Biochemist: The target is the core-binding domain of the tyrosine recombinase XerC from Pediococcus pentosaceus: MELISLFKQYLTVERQYSEKTVTAYLEDIDAFQKFLTDTGDKTDLLLVDRFDVNVYMSYLFDRHLARTSISRKVSALRSFYRFLV

The starting binder is an antibody Fv: VH: EVQLVESGGGLVQPGGSLRLSCAASGFTFSLDDMNWVRQAPGKGLEWVGEIENKYADGTTHYAESVKGRFTISRDDSKNSLYLQMNSLKTEDTAVYYCAREVDELLAYFRGEPVEAPWGQGTTVTVSS VL: DIVMTQTPLSLSVTPGQPASISCKSSQSLSLRSFDNELNWVLQKPGQSPQRLIYEASNRDSGVPDRFSGSGSGTDFTLKISRVEAEDVGVYYCMQTLKLLTFGQGTKLEIK

Structure prediction before any mutation:
Amino acid sequence: MELISLFKQYLTVERQYSEKTVTAYLEDIDAFQKFLTDTGDKTDLLLVDRFDVNVYMSYLFDRHLARTSISRKVSALRSFYRFLV
Amino acid sequence: EVQLVESGGGLVQPGGSLRLSCAASGFTFSLDDMNWVRQAPGKGLEWVGEIENKYADGTTHYAESVKGRFTISRDDSKNSLYLQMNSLKTEDTAVYYCAREVDELLAYFRGEPVEAPWGQGTTVTVSS
Amino acid sequence: DIVMTQTPLSLSVTPGQPASISCKSSQSLSLRSFDNELNWVLQKPGQSPQRLIYEASNRDSGVPDRFSGSGSGTDFTLKISRVEAEDVGVYYCMQTLKLLTFGQGTKLEIK
């Protein structure tokens, strides 16, 4: 069973988030995973540390994403790692 | 300067209702989770409930002792947090505080303050 | 629910001496990719609570450097290197990982 599928179930069933929010969070996690793969050796979301998150946030800021878009991505990341606890 | 100002407390009889407000300023209110915390006379701090930010659909969670009686809401356009308290009991007597849940990483990248001051609180007394 | 346990529950300190307060959580407060979700809060007599330490070890603005926080996972400590009269009050640890829960509080008094 895929980790992302379990996260979707967590968002839908336990958190009871809207379909729109679930979709957005899944897209945000996918984008983060793609970033880690494209820019480094790390492919396992379970091995991510604070440094990796800081690098990703700096990357998003350098790409001039709106602060609200960055805020949503942070919310998605925090929700994902709380799910893994 | 981050500020939280609670209001709406008062004296009410058991079974009554009361609505508390929290006015927020100095940060981007809509992006932060917000909490209600209370303190009964001579007791410690007790979490009452939370309302999540707009990216989490404003989802609410409650302590078991208040679930079904209390409702948290927010109006992001007015930077305001609310606590509707129904079917009040004497054990609900407390000073009520609103509290900001700061994401310090996000605050850093937004250039916003990481301060999480507490307001003065608002006193609710439930007595016959 | 994450249970937070503080020791001691009461502490009487001679001015100028150090003080140490322990906080233990029932679950790890490490959010894997983020820092520890543990704050220290002080409530002085007759006042509202004020945050002293966030993310286990970061002092809030205006908090004297005699206050320091340390620890990770399930074990956390607040230290005051030299206690002053204005440090009296009740100290709470507070976890922010899942909802909010508080320790029982540690009352610090001057003897």

Where does it sit on the target?

Structural biologist: On a mostly helical surface, where target R15, R50, R78 and R82 offer positive charges and V53, M57, V74 and Y81 offer nonpolar surface. The heavy chain also reaches the target loop containing Y17 and S18. Numbering runs sequentially along each chain, without an antibody scheme. Every structure and outcome here is computed, and none has been confirmed by experiment.

Biochemist: What does light-chain R32->L do in CDR-L1?

Structural biologist: Predicted binding is essentially unchanged. The arginine rests against target L46, whereas leucine lies against target D49, R50, V53 and Y81, with a backbone-to-backbone hydrogen bond to R50. The new contacts bring no clear advantage, so the starting design remains the running best.

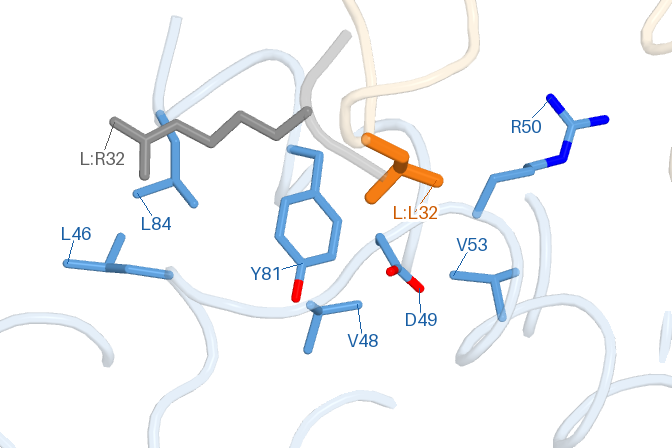
Light-chain R32->L, with the old side chain in gray, the new one in orange, and target residues including L46, R50 and Y81 in blue. Throughout, dashed lines are the polar contacts of just the one model drawn; only those that persist from model to model count as bonds in the text.

Biochemist: And heavy-chain F109->T, in CDR-H3?

Structural biologist: The modelled interface holds about level. Phenylalanine lies along target N54, M57 and S58, while threonine meets target F61 and I70 instead. One patch of packing may compensate for the other, and phenylalanine stays.

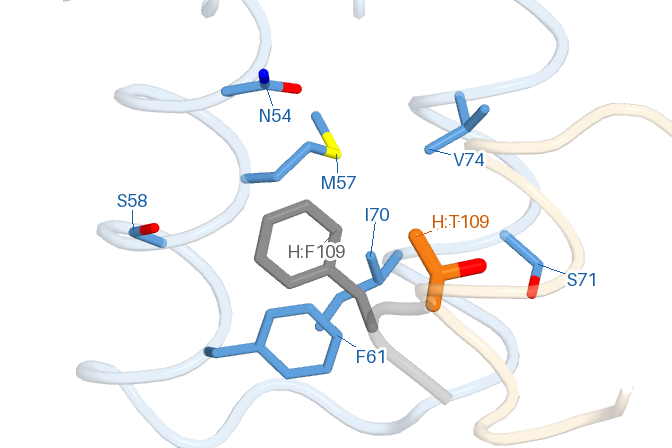
Heavy-chain F109->T beside target N54, M57, S58, F61 and I70.

Biochemist: What about heavy-chain D57->N, in CDR-H2?

Structural biologist: Predicted binding is reduced. The aspartate hydrogen-bonds to target S18 and T21 and to the backbone of S18. The mutant cannot be placed reliably, so its contacts are unknown. Asparagine swaps an acceptor oxygen for a donor group and removes the charge, which plausibly suits this cluster of donors less well.

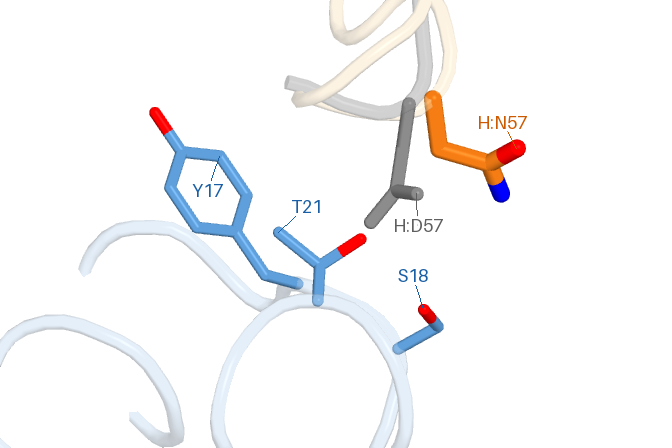
Heavy-chain D57->N with target Y17, S18 and T21.

Biochemist: How does light-chain S33->D fare in CDR-L1?

Structural biologist: The modelled interface deteriorates. Serine hydrogen-bonds to the backbone of target V48 and sits against target Y81. This mutant's placement is also uncertain, but a larger, charged group may be hard to accommodate so near the target backbone and target D49.

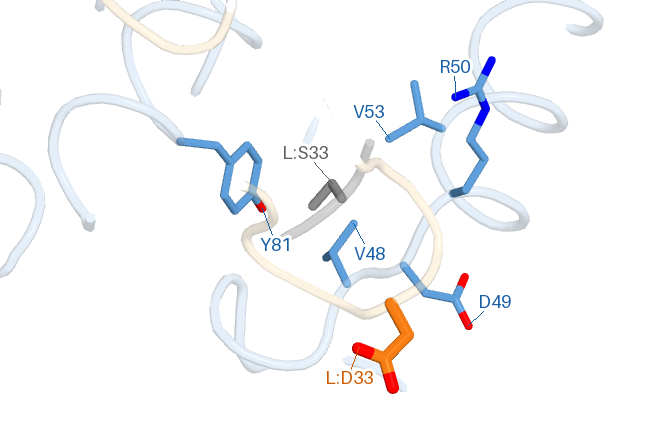
Light-chain S33->D laid onto the earlier design's pose, near target V48, D49 and Y81.

Biochemist: And light-chain S33->G?

Structural biologist: Predicted binding is greatly improved, making this the running best. Glycine gives up serine's hydrogen bond and only grazes target V48, D49, R50 and V53. Elsewhere, light-chain F34 gains packing with target L77, and heavy-chain L105 and R110 reach target M57 and R67, respectively. Heavy-chain Y55 loses touch with target S71, and heavy-chain E101 loses its salt bridge to target R82. Together with the aspartate result, this suggests a tight spot where having no side chain lets the surrounding loops settle.

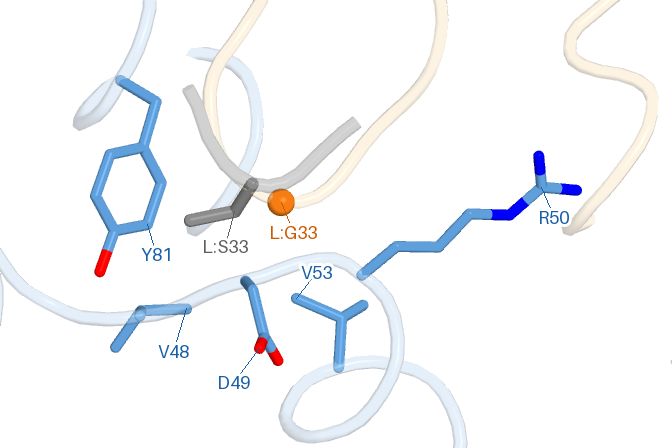
Light-chain S33->G among target V48, D49, R50, V53 and Y81.

Biochemist: What happens next door with light-chain F34->Y?

Structural biologist: That mutation reduces predicted binding. Phenylalanine nestles against target V53, L77 and R78, but tyrosine keeps only R78. The added hydroxyl probably fits poorly against the nonpolar valine and leucine. Salt bridges to target R50 and R82 return elsewhere without making up the difference.

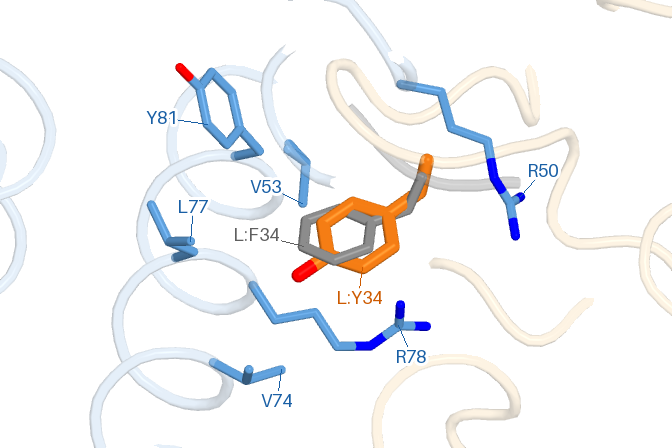
Light-chain F34->Y with target V53, L77 and R78.

Biochemist: What about heavy-chain T59->Y/L105->D, spanning CDR-H2 and CDR-H3?

Structural biologist: With this pair, the modelled interface deteriorates. Tyrosine leans on target Y17, which threonine only brushes. Aspartate keeps leucine's contact with target M57 and adds a salt bridge to target R50. However, heavy-chain Y55 loses its hydrogen bonds to target Y25 and T68, and heavy-chain A56 leaves target Y17. Those losses may outweigh the gains, though neither mutation can be blamed alone.

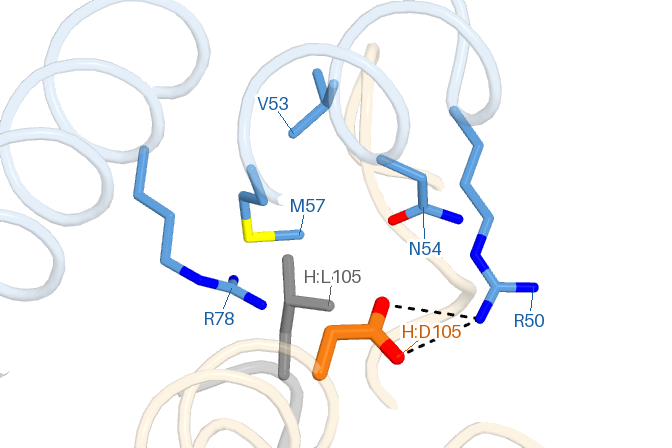
Heavy-chain L105->D near target R50, V53 and M57.

Biochemist: And heavy-chain L105->P by itself?

Structural biologist: Predicted binding is reduced. Leucine rests on target M57, which proline scarcely reaches. Proline also constrains the backbone, so the cost could come from lost packing, an altered CDR-H3 shape, or both.

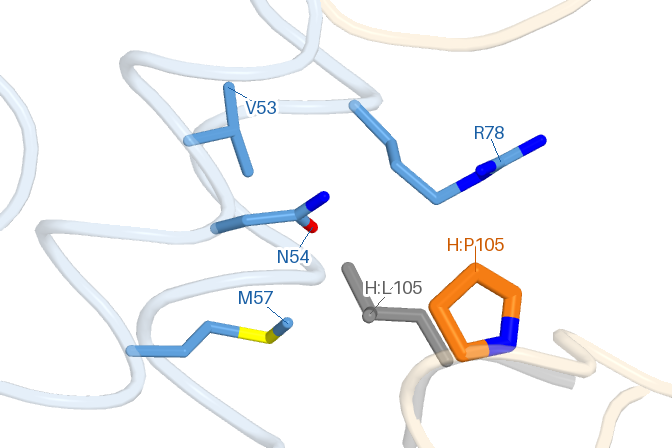
Heavy-chain L105->P beside target V53, N54 and M57.

Biochemist: What does heavy-chain L31->D do in CDR-H1?

Structural biologist: The modelled interface improves markedly, and this mutant becomes the running best. Leucine simply touches target S71, whereas aspartate hydrogen-bonds to it. That serine also gains packing from heavy-chain Y55 and a hydrogen bond from heavy-chain R110, although Y55 loses its bond to the backbone of target T68. Farther away, light-chain L97 picks up target V85. A polar partner seems to suit the serine hydroxyl better and may help organize its neighbours.

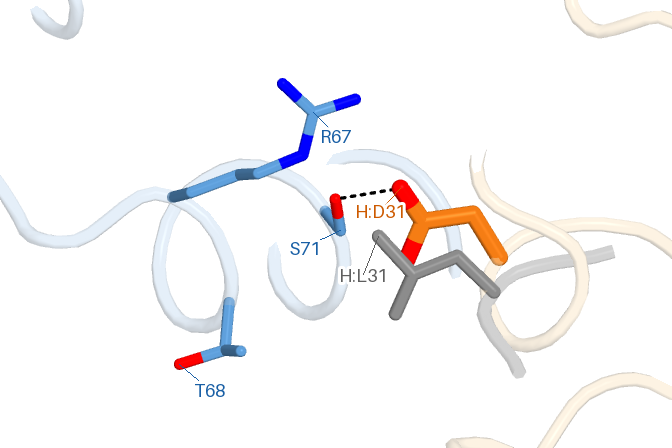
Heavy-chain L31->D with target R67, T68 and S71.

Biochemist: How about heavy-chain A56->D/R110->F, in CDR-H2 and CDR-H3?

Structural biologist: Together they reduce predicted binding. Aspartate retains alanine's packing against target Y17 and adds hydrogen bonds to target Y17 and Y25. Phenylalanine keeps arginine's contacts with target F61 and R67, adds I70, and removes a positive charge close to R67. But it forfeits the hydrogen bonds to target S71 and the R67 backbone. Those bonds may matter more than the repulsion, or the aspartate may carry its own cost.

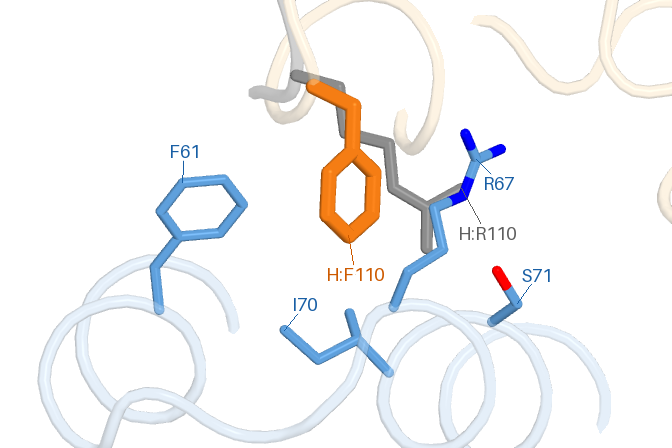
Heavy-chain R110->F among target F61, R67, I70 and S71.

Biochemist: In the same two loops, what comes of heavy-chain Y55->T/D103->W?

Structural biologist: The modelled interface deteriorates sharply. Tyrosine spans target T68, S71 and R72, and its backbone hydrogen-bonds to target Y25. Threonine keeps S71 and R72 and bonds to target S75, but loses T68 and Y25. Tryptophan lies against target V74 and R78, sacrificing aspartate's salt bridge to R78. Heavy-chain D57 also loses some contact with target S18 and T21. Either mutation could be responsible, or both.

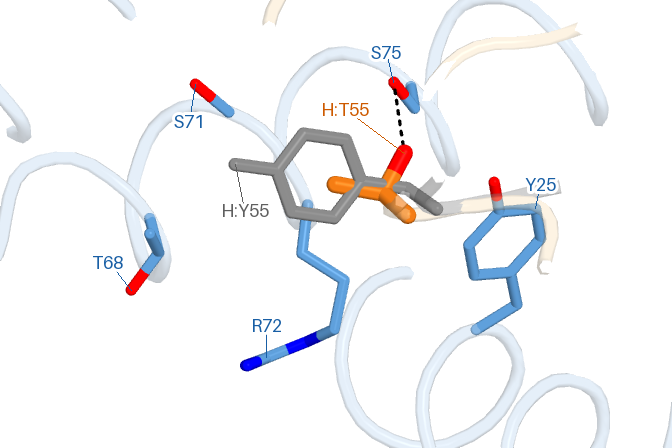
Heavy-chain Y55->T with target Y25, T68, S71, R72 and S75.

Biochemist: And heavy-chain L106->W/light-chain L97->N, in CDR-H3 and CDR-L3?

Structural biologist: Predicted binding is greatly reduced. Tryptophan extends leucine's contact with target V74 to V53 and L77. Asparagine preserves the backbone hydrogen bond to target R82 but lets go of target V85. Meanwhile, heavy-chain Y55, L105 and R110 lose packing with target T68, M57 and F61, respectively, although heavy-chain E101 gains salt bridges to target R78 and R82. The bulky indole may displace its neighbours, but its effect cannot be separated from the asparagine's.

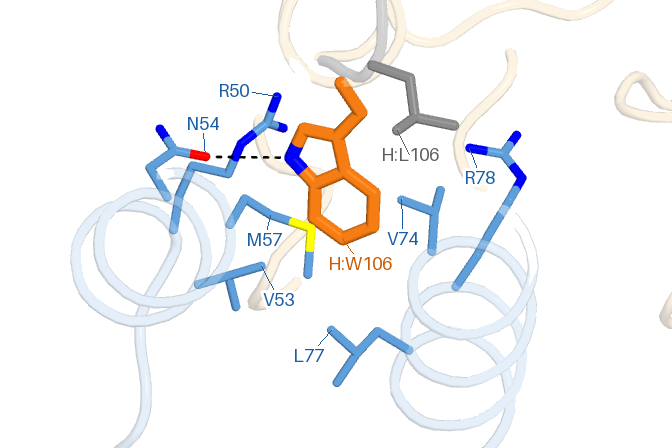
Heavy-chain L106->W near target V53, M57, V74 and L77.

Biochemist: What does heavy-chain Y55->A do alone?

Structural biologist: It reduces predicted binding. Alanine still touches target R72, but the packing against target T68 and S71 and the backbone bond to target Y25 disappear. Heavy-chain D57 also stops packing against target T21, suggesting that the ring helps position CDR-H2.

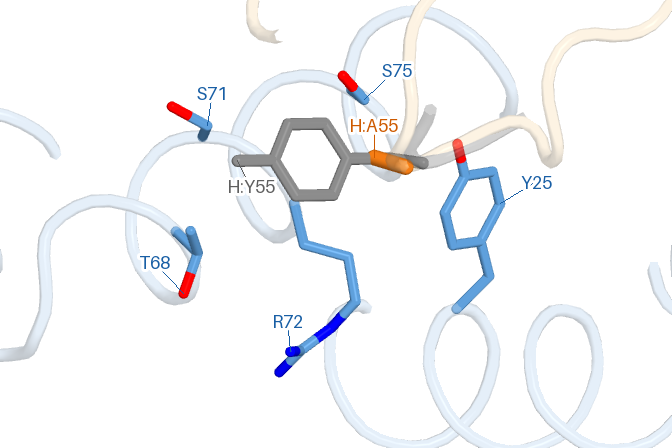
Heavy-chain Y55->A beside target Y25, T68, S71 and R72.

Biochemist: And a longer, polar side chain, heavy-chain Y55->Q?

Structural biologist: Again the modelled interface deteriorates. Glutamine likewise retains only target R72, with the same loss between heavy-chain D57 and target T21. Length and polarity apparently cannot replace a broad aromatic face here, so tyrosine stays.

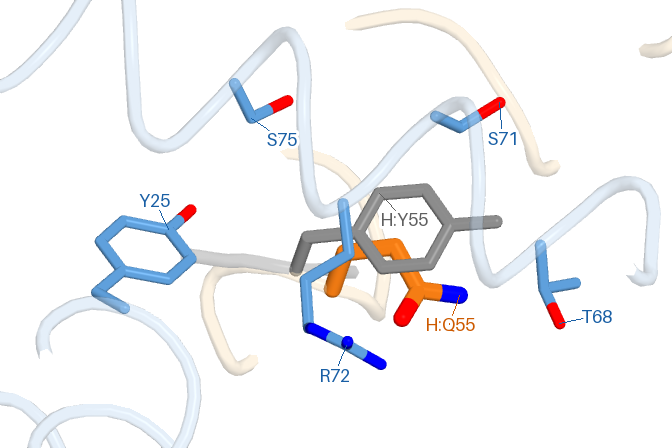
Heavy-chain Y55->Q with target Y25, T68, S71 and R72.

Biochemist: What about light-chain S30->F/D35->G, both in CDR-L1?

Structural biologist: Predicted binding is improved, and both mutations join the running best. Their own contacts do not explain it: phenylalanine, like serine, only skims target V85, and glycine gives up aspartate's salt bridge to target R50. Between them, however, light-chain R32 gains packing and a hydrogen bond at target V48, and the backbone of light-chain F34 bonds to target R50. The loop may be seated better, though neither mutation can take the credit alone.

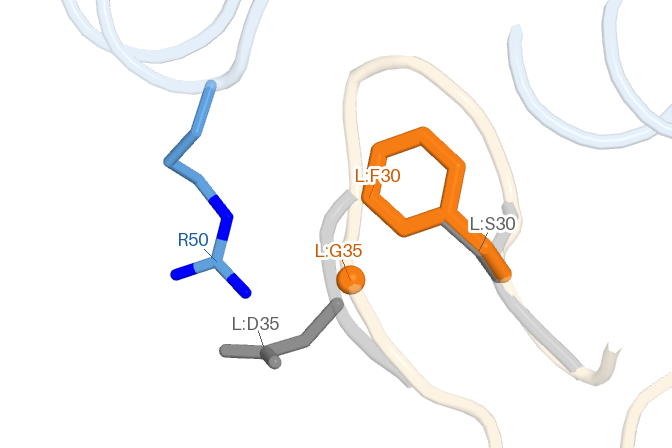
Light-chain S30->F/D35->G with target R50.

Biochemist: How does heavy-chain L106->F fare?

Structural biologist: The modelled interface deteriorates. Leucine touches target S71 and V74, while phenylalanine keeps only V74. Heavy-chain F109 loses target N54, and heavy-chain R110 loses target F61 and its bond to the backbone of target R67. As with the tryptophan-containing mutant, an aromatic ring here may push CDR-H3 out of position.

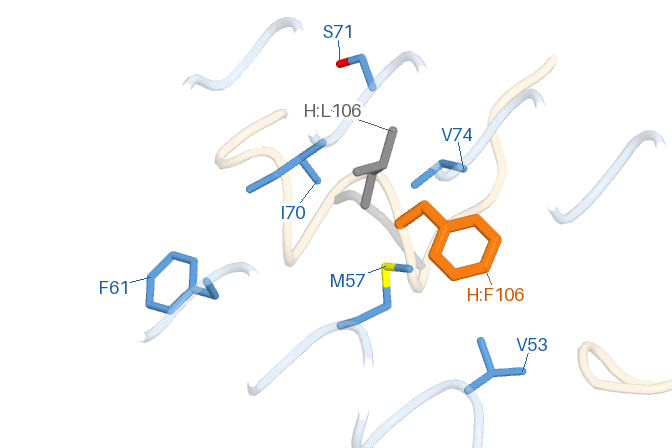
Heavy-chain L106->F among target M57, F61, S71 and V74.

Biochemist: And heavy-chain D31->L?

Structural biologist: Restoring leucine reduces predicted binding. The hydrogen bond to target S71 becomes simple packing. Heavy-chain L106 gains target I70, but heavy-chain F109 and R110 lose the same contacts as in the previous mutant. The swap thus favors aspartate in both directions, consistent with a useful hydrogen bond.

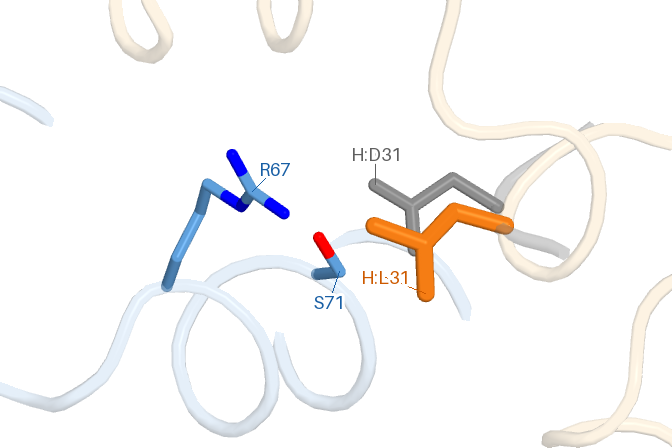
Heavy-chain D31->L beside target R67 and S71.

Biochemist: Which design ranks highest overall?

Structural biologist: The one carrying heavy-chain L31->D and light-chain S30->F/S33->G/D35->G. Its predicted binding is greatly improved over the start, and its interface is modelled with confidence.

Its sequence is: VH: EVQLVESGGGLVQPGGSLRLSCAASGFTFSDDDMNWVRQAPGKGLEWVGEIENKYADGTTHYAESVKGRFTISRDDSKNSLYLQMNSLKTEDTAVYYCAREVDELLAYFRGEPVEAPWGQGTTVTVSS VL: DIVMTQTPLSLSVTPGQPASISCKSSQSLFLRGFGNELNWVLQKPGQSPQRLIYEASNRDSGVPDRFSGSGSGTDFTLKISRVEAEDVGVYYCMQTLKLLTFGQGTKLEIK

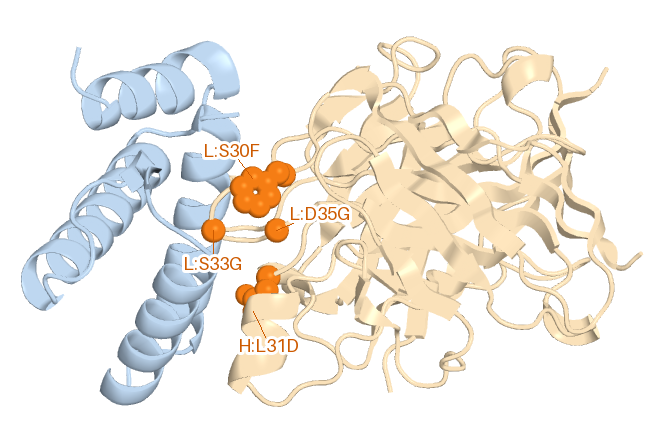
The whole final complex, with the target in pale blue, the binder in pale orange, and the side chains that differ from the start as orange spheres.

Biochemist: So what does this target want from a binder?

Structural biologist: The predictions favor aspartates at heavy-chain 31 and 57, accepting hydrogen bonds from target S71 and from S18 and T21. For packing, they favor tyrosine at heavy-chain 55 across target T68, S71 and R72, leucines at heavy-chain 105 and 106 against target M57 and V74, and phenylalanine at light-chain 34 against target V53 and L77. They prefer glycine at light-chain 33, with light-chain F30 and G35 supported only as a pair.

Heavy-chain E52, D103 and E112 and light-chain E37 and E55 pair with target arginines in the final model, and heavy-chain R110 bonds to target R67 and S71, though no mutant isolates their contributions. Light-chain 32 and heavy-chain 109 each tolerate the one replacement tried.

The predictions argue against aspartate at light-chain 33, a hydroxyl on light-chain F34, asparagine at heavy-chain 57, proline at heavy-chain 105, aromatic bulk at heavy-chain 106, and removing the ring of heavy-chain Y55. Even on this arginine-rich surface, an extra salt bridge is no assurance of better predicted binding when packing and hydrogen bonds are lost elsewhere.